# Nanobody edits against a C-type lectin domain-containing protein

The target was a C-type lectin domain-containing protein from Laurasiatheria, possibly a single domain of it.

Target sequence: MACQKRPSGHLVSVLSGAEGSFVASLVKNNLKTLSDVWIGLHDPTEGSEPNASGWEWSSTDVLNYVAWERNPATVSNPGYCGSLSRSSGYLRWRDYNCYVKLPYVCKFKD

Starting nanobody, numbered sequentially along the chain: QVQLQESGGGLVQAGDSLRLSCAASGRPVSTLGMGWFRQAPGKEREFVAASWSTTTYADSVKGRFTISRNNAKNTVYLQMNSLKPEDTAVYYCVALSLTRDYYLDVDVIELYWGQGTQVTVSS

Structure prediction before any mutation:
Amino acid sequence: MACQKRPSGHLVSVLSGAEGSFVASLVKNNLKTLSDVWIGLHDPTEGSEPNASGWEWSSTDVLNYVAWERNPATVSNPGYCGSLSRSSGYLRWRDYNCYVKLPYVCKFKD
Amino acid sequence: QVQLQESGGGLVQAGDSLRLSCAASGRPVSTLGMGWFRQAPGKEREFVAASWSTTTYADSVKGRFTISRNNAKNTVYLQMNSLKPEDTAVYYCVALSLTRDYYLDVDVIELYWGQGTQVTVSS
């Protein structure tokens, strides 16, 4: 997976509305893309846990804040990776096909 | 590879000034976006200041805090004036790098975080 070129690297997590606004701003101002953008959200249980409770951050941060554009538990054929939705101005998350090549945001902790 | 080390935190009284430093290594700060975040105990991490394409500040610090750079020292500063007890937090330096994943042929935003420096403002 991306961001693994360094031991401390992870796809970014979004843990609050303020952090979500910050990341959305970074994407809008620095990426010239017409696509969604990967963040560290994924469901390793592939929908086997009820109410989308299998989703987690690859960074291992606790998933308490949610900003789904649509609840993946209500989707009949969901993706199991999470992206920032372009149509939401990158403020909301979308379940997405993990094999699609998208721009992404990495976080490296010193 | 970018490494960041914050310094300059400490205990001060309300109304005092304090200057935080963020020493960068691995890349010139002139090629990076630089910013500051803070986190008070039991609270969410919040944006303070950034210098990417333009300089921006959180509303709660506008007019009191100033971000600046010294490229020769590869260091970014946060000048904090008129400090209030509400400014008490761990302050983190953040660097933004734009790069390309040539294997996947996609653009990448890389964020590098420092370990933080404590600022405590007593009344």
């Amino acid at each position: 997976m991306a961001c693994q070129k360094r031991p401390s690297g992870h796809l970014v997590s979004v843990l609050s509305g303020a952090e979500g606004s910050f990341v959305a701003s970074l994407v809008k101002n620095n990426l010239k893309t017409l696509s969604d953008v990967w963040i560290g959200l994924h469901d390793p249980t592939e929908g086997s846990e009820p109410n989308a409770s299998g989703w987690e951050w690859s960074s291992t941060d606790v998933l308490n804040y949610v900003a789904w554009e649509r609840n993946p538990a209500t989707v009949s054929n969901p993706g199991y990776c999470g992206s920032l939705s372009r149509s939401s101005g990158y403020l909301r998350w979308r379940d997405y096909n993990c094999y699609v090549k998208l721009p992404y945001v990495c976080k490296f902790k010193d | 590879q970018v490494q960041l080390q914050e310094s300059g935190g400490g205990l001060v009284q309300a109304g005092d000034s304090l200057r935080l430093s963020c020493a960068a290594s691995g890349r010139p700060v002139s090629t990076l976006g630089m910013g500051w975040f803070r986190q008070a105990p039991g609270k969410e991490r919040e944006f303070v200041a950034a210098s990417w394409s333009t300089t921006t500040y959180a509303d709660s610090v506008k007019g009191r805090f100033t971000i600046s750079r010294n490229n020769a020292k590869n260091t970014v500063y946060l000048q904090m004036n008129s400090l209030k007890p509400e400014d008490t937090a761990v302050y983190y330096c953040v660097a933004l790098s734009l790069t390309r994943d040539y294997y996947l042929d996609v653009d990448v935003i890389e964020l590098y975080w420092g370990q933080g420096t404590q600022v405590t403002v007593s009344s």

Every structure and outcome described here came from a model's predictions, and none from experiment.

## The CDR3 strand and its surroundings

The first mutant combined D107I and Y112F in the binder's CDR3. Predicted call: greatly reduced binding. In the parent sequence, Asp107 made a backbone hydrogen bond with target Tyr104, and Tyr112 rested against target Arg6 and Phe108. The mutant could not be placed reliably on the target, and neither edit could be blamed alone.

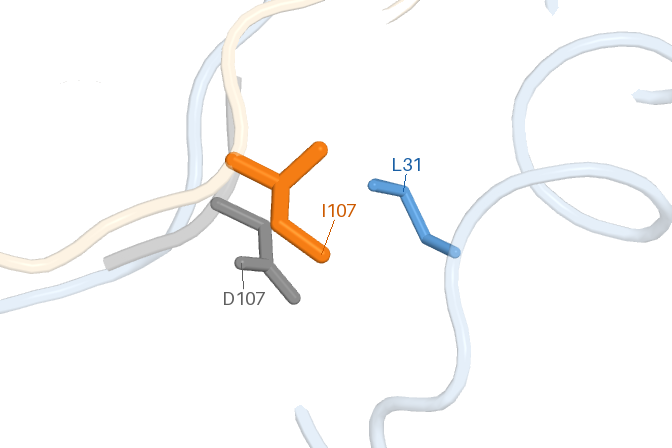
D107I near target Leu31, with the old side chain in gray, the new one in orange and the target in blue. Each close-up shows one of several predicted models, with close polar atoms joined by dashes; a bond that most other predictions lack is treated as absent in the text.

It seemed that Y112P left predicted affinity far lower. The edit removed the ring that had covered target Arg6 and Phe108, and no dependable binding mode emerged. Proline may also have distorted the backbone between binder Leu111 and Trp113, both of which had hydrogen-bonded to the target's main chain.

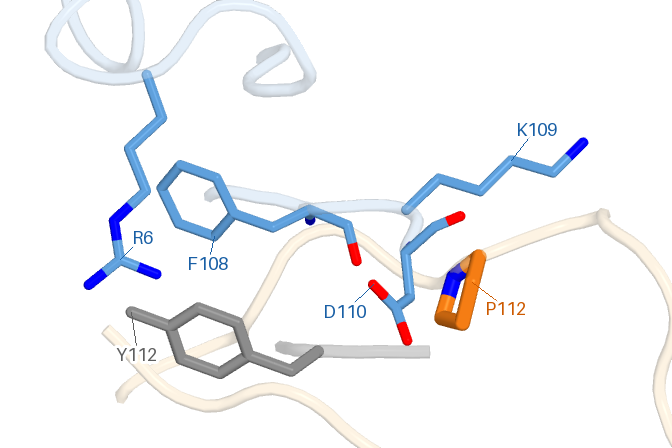
Y112P laid onto the parent's pose, beside target Arg6, Phe108, Lys109 and Asp110.

With V106G, modelled binding weakened. The binder's valine had nestled against target Lys101, Leu102, Pro103 and Tyr104, whereas glycine held no lasting contact. New packing of binder Leu104 on target Tyr104 and binder Gln115 on target Asp110 did not compensate. Glycine probably cost buried surface and loosened the loop.

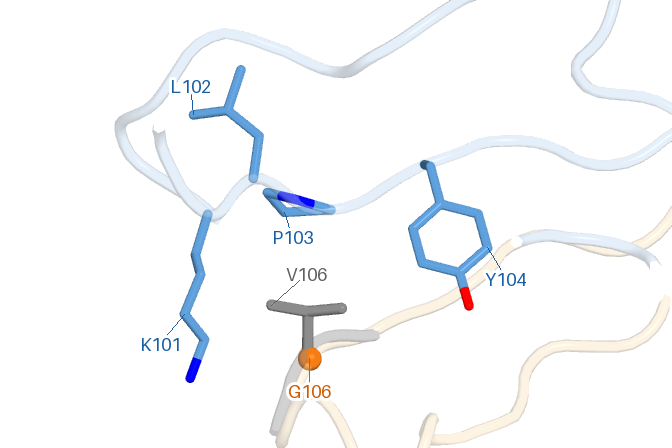
V106G beside target Lys101, Leu102, Pro103 and Tyr104.

Looked at L111I next. Predicted call: enhanced binding. Isoleucine kept leucine's contact with target Leu26 and its backbone bonds to target Cys106 and Phe108, and also reached target Val105. The rearranged branch probably fitted this hydrophobic patch better, although binder Leu98 lost touch with target Asn30. This mutant became the parent sequence.

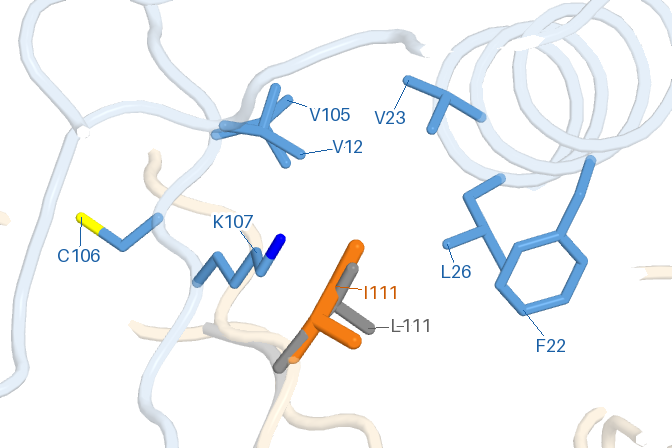
L111I among target Val12, Phe22, Val23, Leu26 and Val105.

The pair L96V and D107P appeared to leave computed affinity higher, and both edits were carried forward. In the parent sequence, Leu96 touched target Phe22 and Leu26; valine kept only Leu26. Pro107 preserved the backbone bond to target Tyr104 and added packing against target Pro103. Binder Trp52 traded target Asn30 for Phe22, which binder Ile111 also reached. Proline may have stiffened the loop in its bound shape, but neither edit was tested alone.

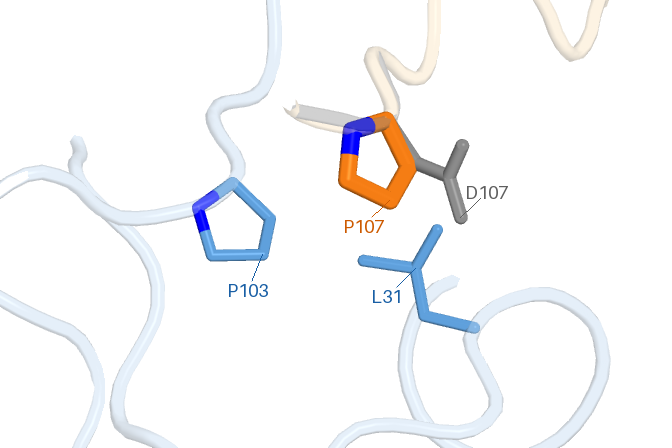
D107P beside target Leu31 and Pro103.

With D101N in CDR3, predicted binding held steady, and the edit was not kept. Aspartate and asparagine both hydrogen-bonded to target Tyr104 and lay against it, suggesting that this contact did not need a charge. An added bond from binder Gln1 to the backbone of target Lys5 made no evident difference.

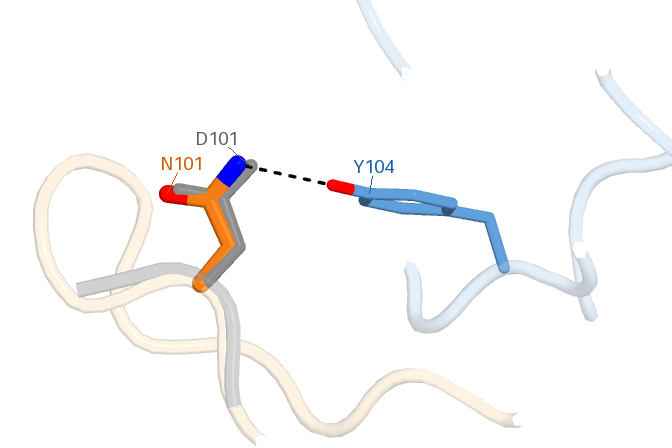
D101N beside target Tyr104.

## The helix face at target Phe22 and Leu26

Looked at A50Y, in CDR2. Predicted call: enhanced binding. Alanine had made no persistent contact, while tyrosine reached target Phe22 and Leu26, plausibly covering exposed hydrophobic surface on the helix. Binder Val96 gained target Phe22 as binder Trp52 and Ile111 lost it. Binder Leu98 regained target Asn30, and binder Val2 lost a backbone bond to target Arg6. Tyr50 joined the parent sequence.

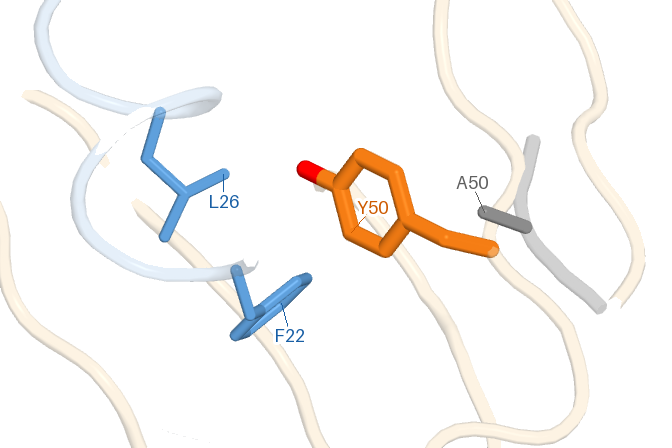
A50Y beside target Phe22 and Leu26.

Together, V96R and I111E seemed to leave modelled affinity far lower. Binder Val96 had contacted target Phe22 and Leu26, and binder Ile111 had met target Leu26 and Val105 while pairing with the target's backbone. The mutant yielded no trustworthy complex. Burying charges against this nonpolar surface was the likely problem, though the share of each edit was unknown.

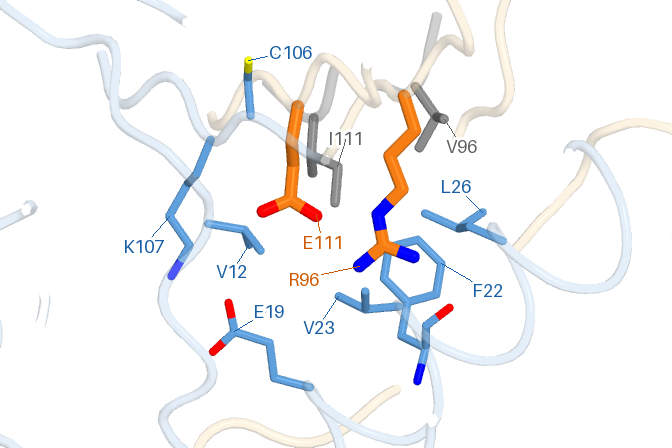
V96R and I111E laid onto the parent's pose, near target Glu19, Phe22, Val23, Leu26 and Lys107.

## CDR3 along the target's C-terminal segment

With L104I, computed binding stayed about level. The binder's leucine had only grazed target Lys101 and Tyr104, and isoleucine settled against Lys101. This exchange of similar side chains at the margin apparently mattered little, and the parent sequence stood.

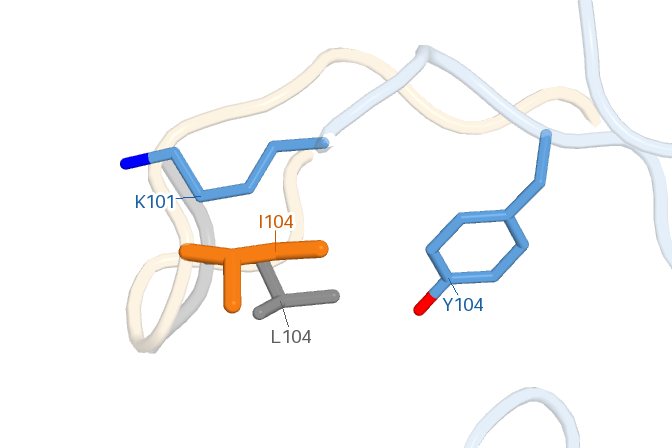
Binder edit L104I beside target Lys101 and Tyr104.

Looked at I111M. Predicted call: essentially no change in binding. Methionine kept the packing against target Leu26 and Val105 and both backbone bonds, and extended to target Phe22 and Val23. Binder Phe47 also met target Phe22, and binder Val2 regained its bond to target Arg6. The extra contacts brought no gain, perhaps because ordering a flexible methionine has a cost. Ile111 stayed.

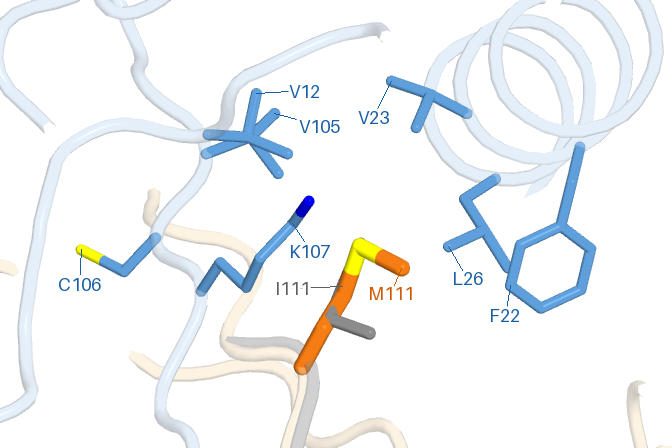
I111M among target Phe22, Val23, Leu26 and Val105.

It appeared that I111D left predicted affinity far lower. Aspartate formed a salt bridge with target Lys107, but gave up the packing on target Leu26 and Val105 and the backbone bonds to target Cys106 and Phe108. The carboxylate presumably could not be buried where leucine, isoleucine and methionine had all fitted.

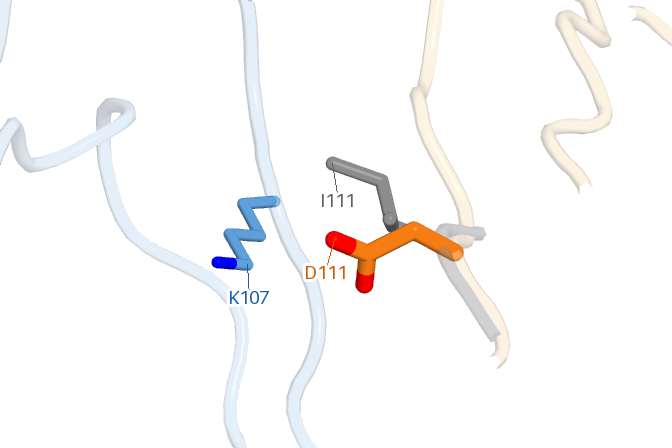
I111D near target Lys107, with the parent laid onto the mutant's pose.

With E110V, modelled binding held steady, so Glu110 remained. Glutamate had formed a salt bridge with target Lys5 and leaned on target Phe108. Valine lost the bridge, kept Phe108 and added target Cys106, while binder Gln1 left target Arg6. The salt bridge may have been worth little, or the new packing may have replaced it.

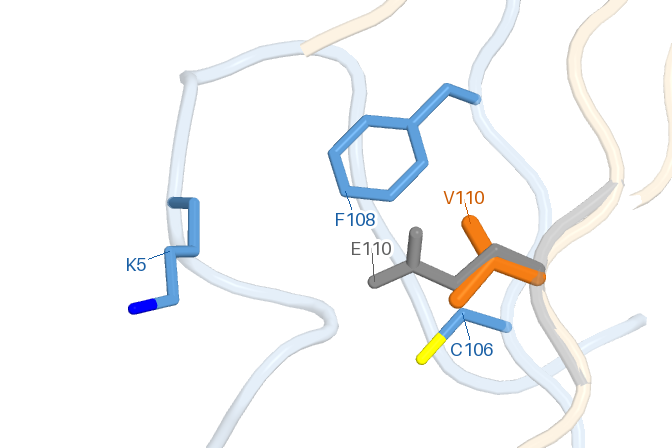
E110V beside target Lys5, Cys106 and Phe108.

Looked at I109D. Predicted call: sharply reduced binding. Isoleucine had sat among target Leu26, Val27, Leu31 and Val105, with backbone bonds to target Tyr104 and Cys106. In the mutant the nanobody shifted, and aspartate merely brushed target Lys109. Backbone bonds from binder Pro107 to target Tyr104 and from binder Trp113 to target Asp110 also vanished, as did binder Gln1's contact with target Arg6. The hydrophobic pocket apparently could not accommodate a charge.

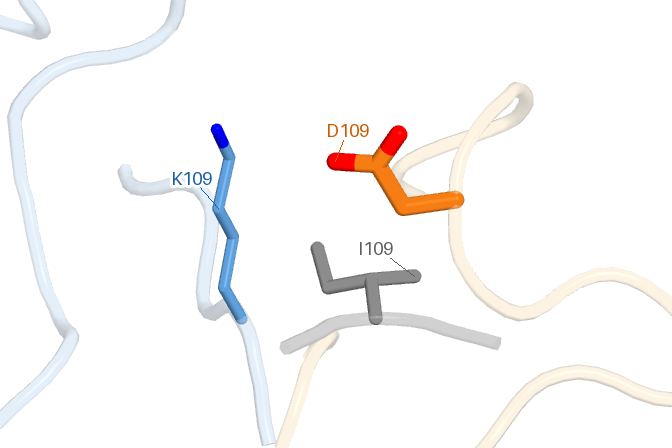
I109D near target Lys109, with the parent laid onto the mutant's pose.

V108W seemed to leave computed affinity much lower. Valine had touched only target Tyr104, while tryptophan also reached target Lys5, Cys106 and Phe108. However, binder Pro107 and Trp113 again lost their backbone bonds to the target. The bulky ring may have pried the paired strands apart, costing more than its packing returned.

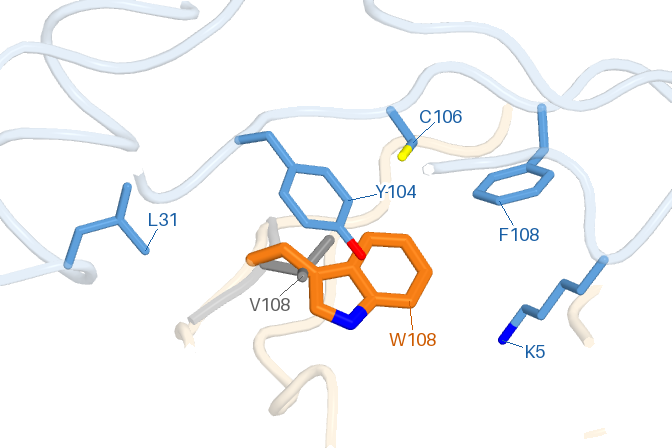
V108W among target Lys5, Leu31, Tyr104, Cys106 and Phe108.

With Y112W, predicted binding was about unchanged, and Tyr112 was retained. In this parent sequence tyrosine contacted only target Phe108. Tryptophan added target Arg6, but binder Gln1 lost that residue, and binder Trp113 lost its backbone bond to target Asp110. The gains and losses may have cancelled.

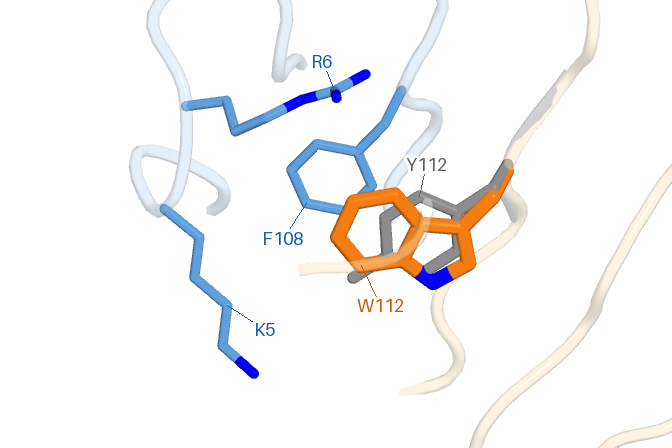
Y112W beside target Lys5, Arg6 and Phe108.

## CDR2 and the target helix

Looked at Y50R. Predicted call: reduced binding. Where tyrosine had covered target Phe22 and Leu26, arginine only skimmed target Ser25, and binder Val96 lost Phe22 as well. Binder Trp52 gained a hydrogen bond and packing with target Asn30, and binder Val2 a backbone bond to target Arg6, without making up the difference. A charged side chain was probably a poor match for this nonpolar face.

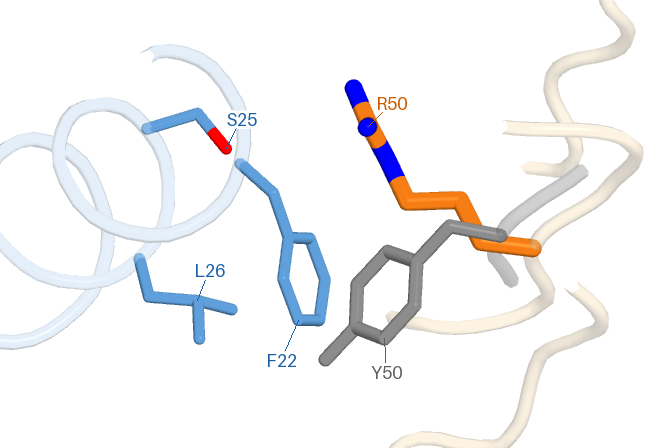
Y50R beside target Phe22, Ser25 and Leu26.

It seemed that Y50I left modelled affinity lower. Isoleucine kept target Phe22 but missed target Leu26. Target Phe22 passed from binder Val96 to Ile111, and target Asn30 from binder Leu98 to Trp52. Hydrophobicity alone appeared insufficient, with tyrosine's longer, flatter side chain better able to span both helix residues.

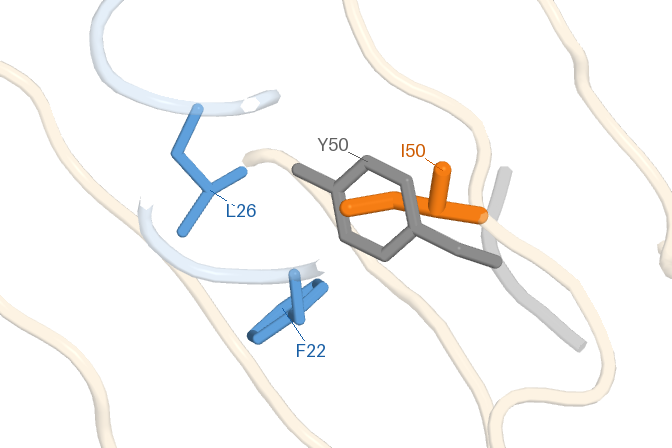
Y50I beside target Phe22 and Leu26.

## The whole interface

The best design carried A50Y, L96V, D107P and L111I. It was predicted to bind far better than the starting nanobody, and its interface was modelled with confidence.

Final sequence: QVQLQESGGGLVQAGDSLRLSCAASGRPVSTLGMGWFRQAPGKEREFVAYSWSTTTYADSVKGRFTISRNNAKNTVYLQMNSLKPEDTAVYYCVAVSLTRDYYLDVPVIEIYWGQGTQVTVSS

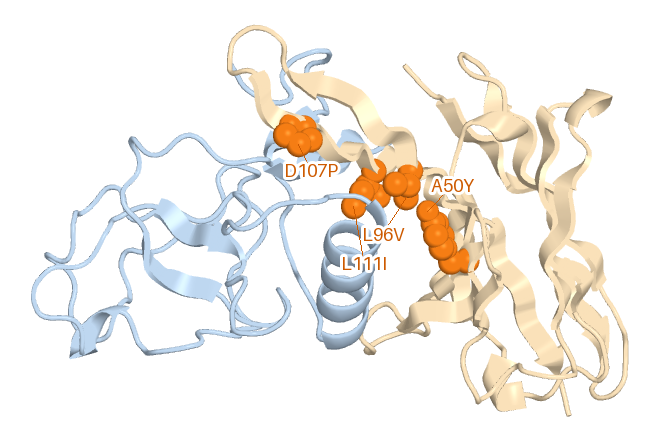
The final complex, with the target in pale blue, the binder in pale orange and the side chains that differ from the start as orange spheres.

The predictions favored a binder whose CDR3 paired with the target's backbone from Tyr104 to Asp110, through binder positions 107, 109, 111 and 113, while placing nonpolar side chains against the neighboring helix. Binder Ile109 filled the pocket at target Leu26, Val27, Leu31 and Val105. At binder position 111, isoleucine and methionine, which both reached target Val105, did best. Binder position 50 favored a tyrosine spanning target Phe22 and Leu26, and compact valines suited binder positions 106 and 108. Binder Val96 and Pro107 were supported only as a pair.

The predictions tolerated Asn101, Ile104, Val110 and Trp112 in the binder without rewarding them. They disfavored aspartate at 109 or 111, arginine or isoleucine in place of Tyr50, glycine at 106, tryptophan at 108 and proline at 112. The pairs D107I with Y112F and V96R with I111E were also disfavored. Above all, they favored keeping charge off the hydrophobic patch and the strand pairing intact, since neither extra packing nor a new salt bridge rescued a mutant that broke that pairing in more than one place.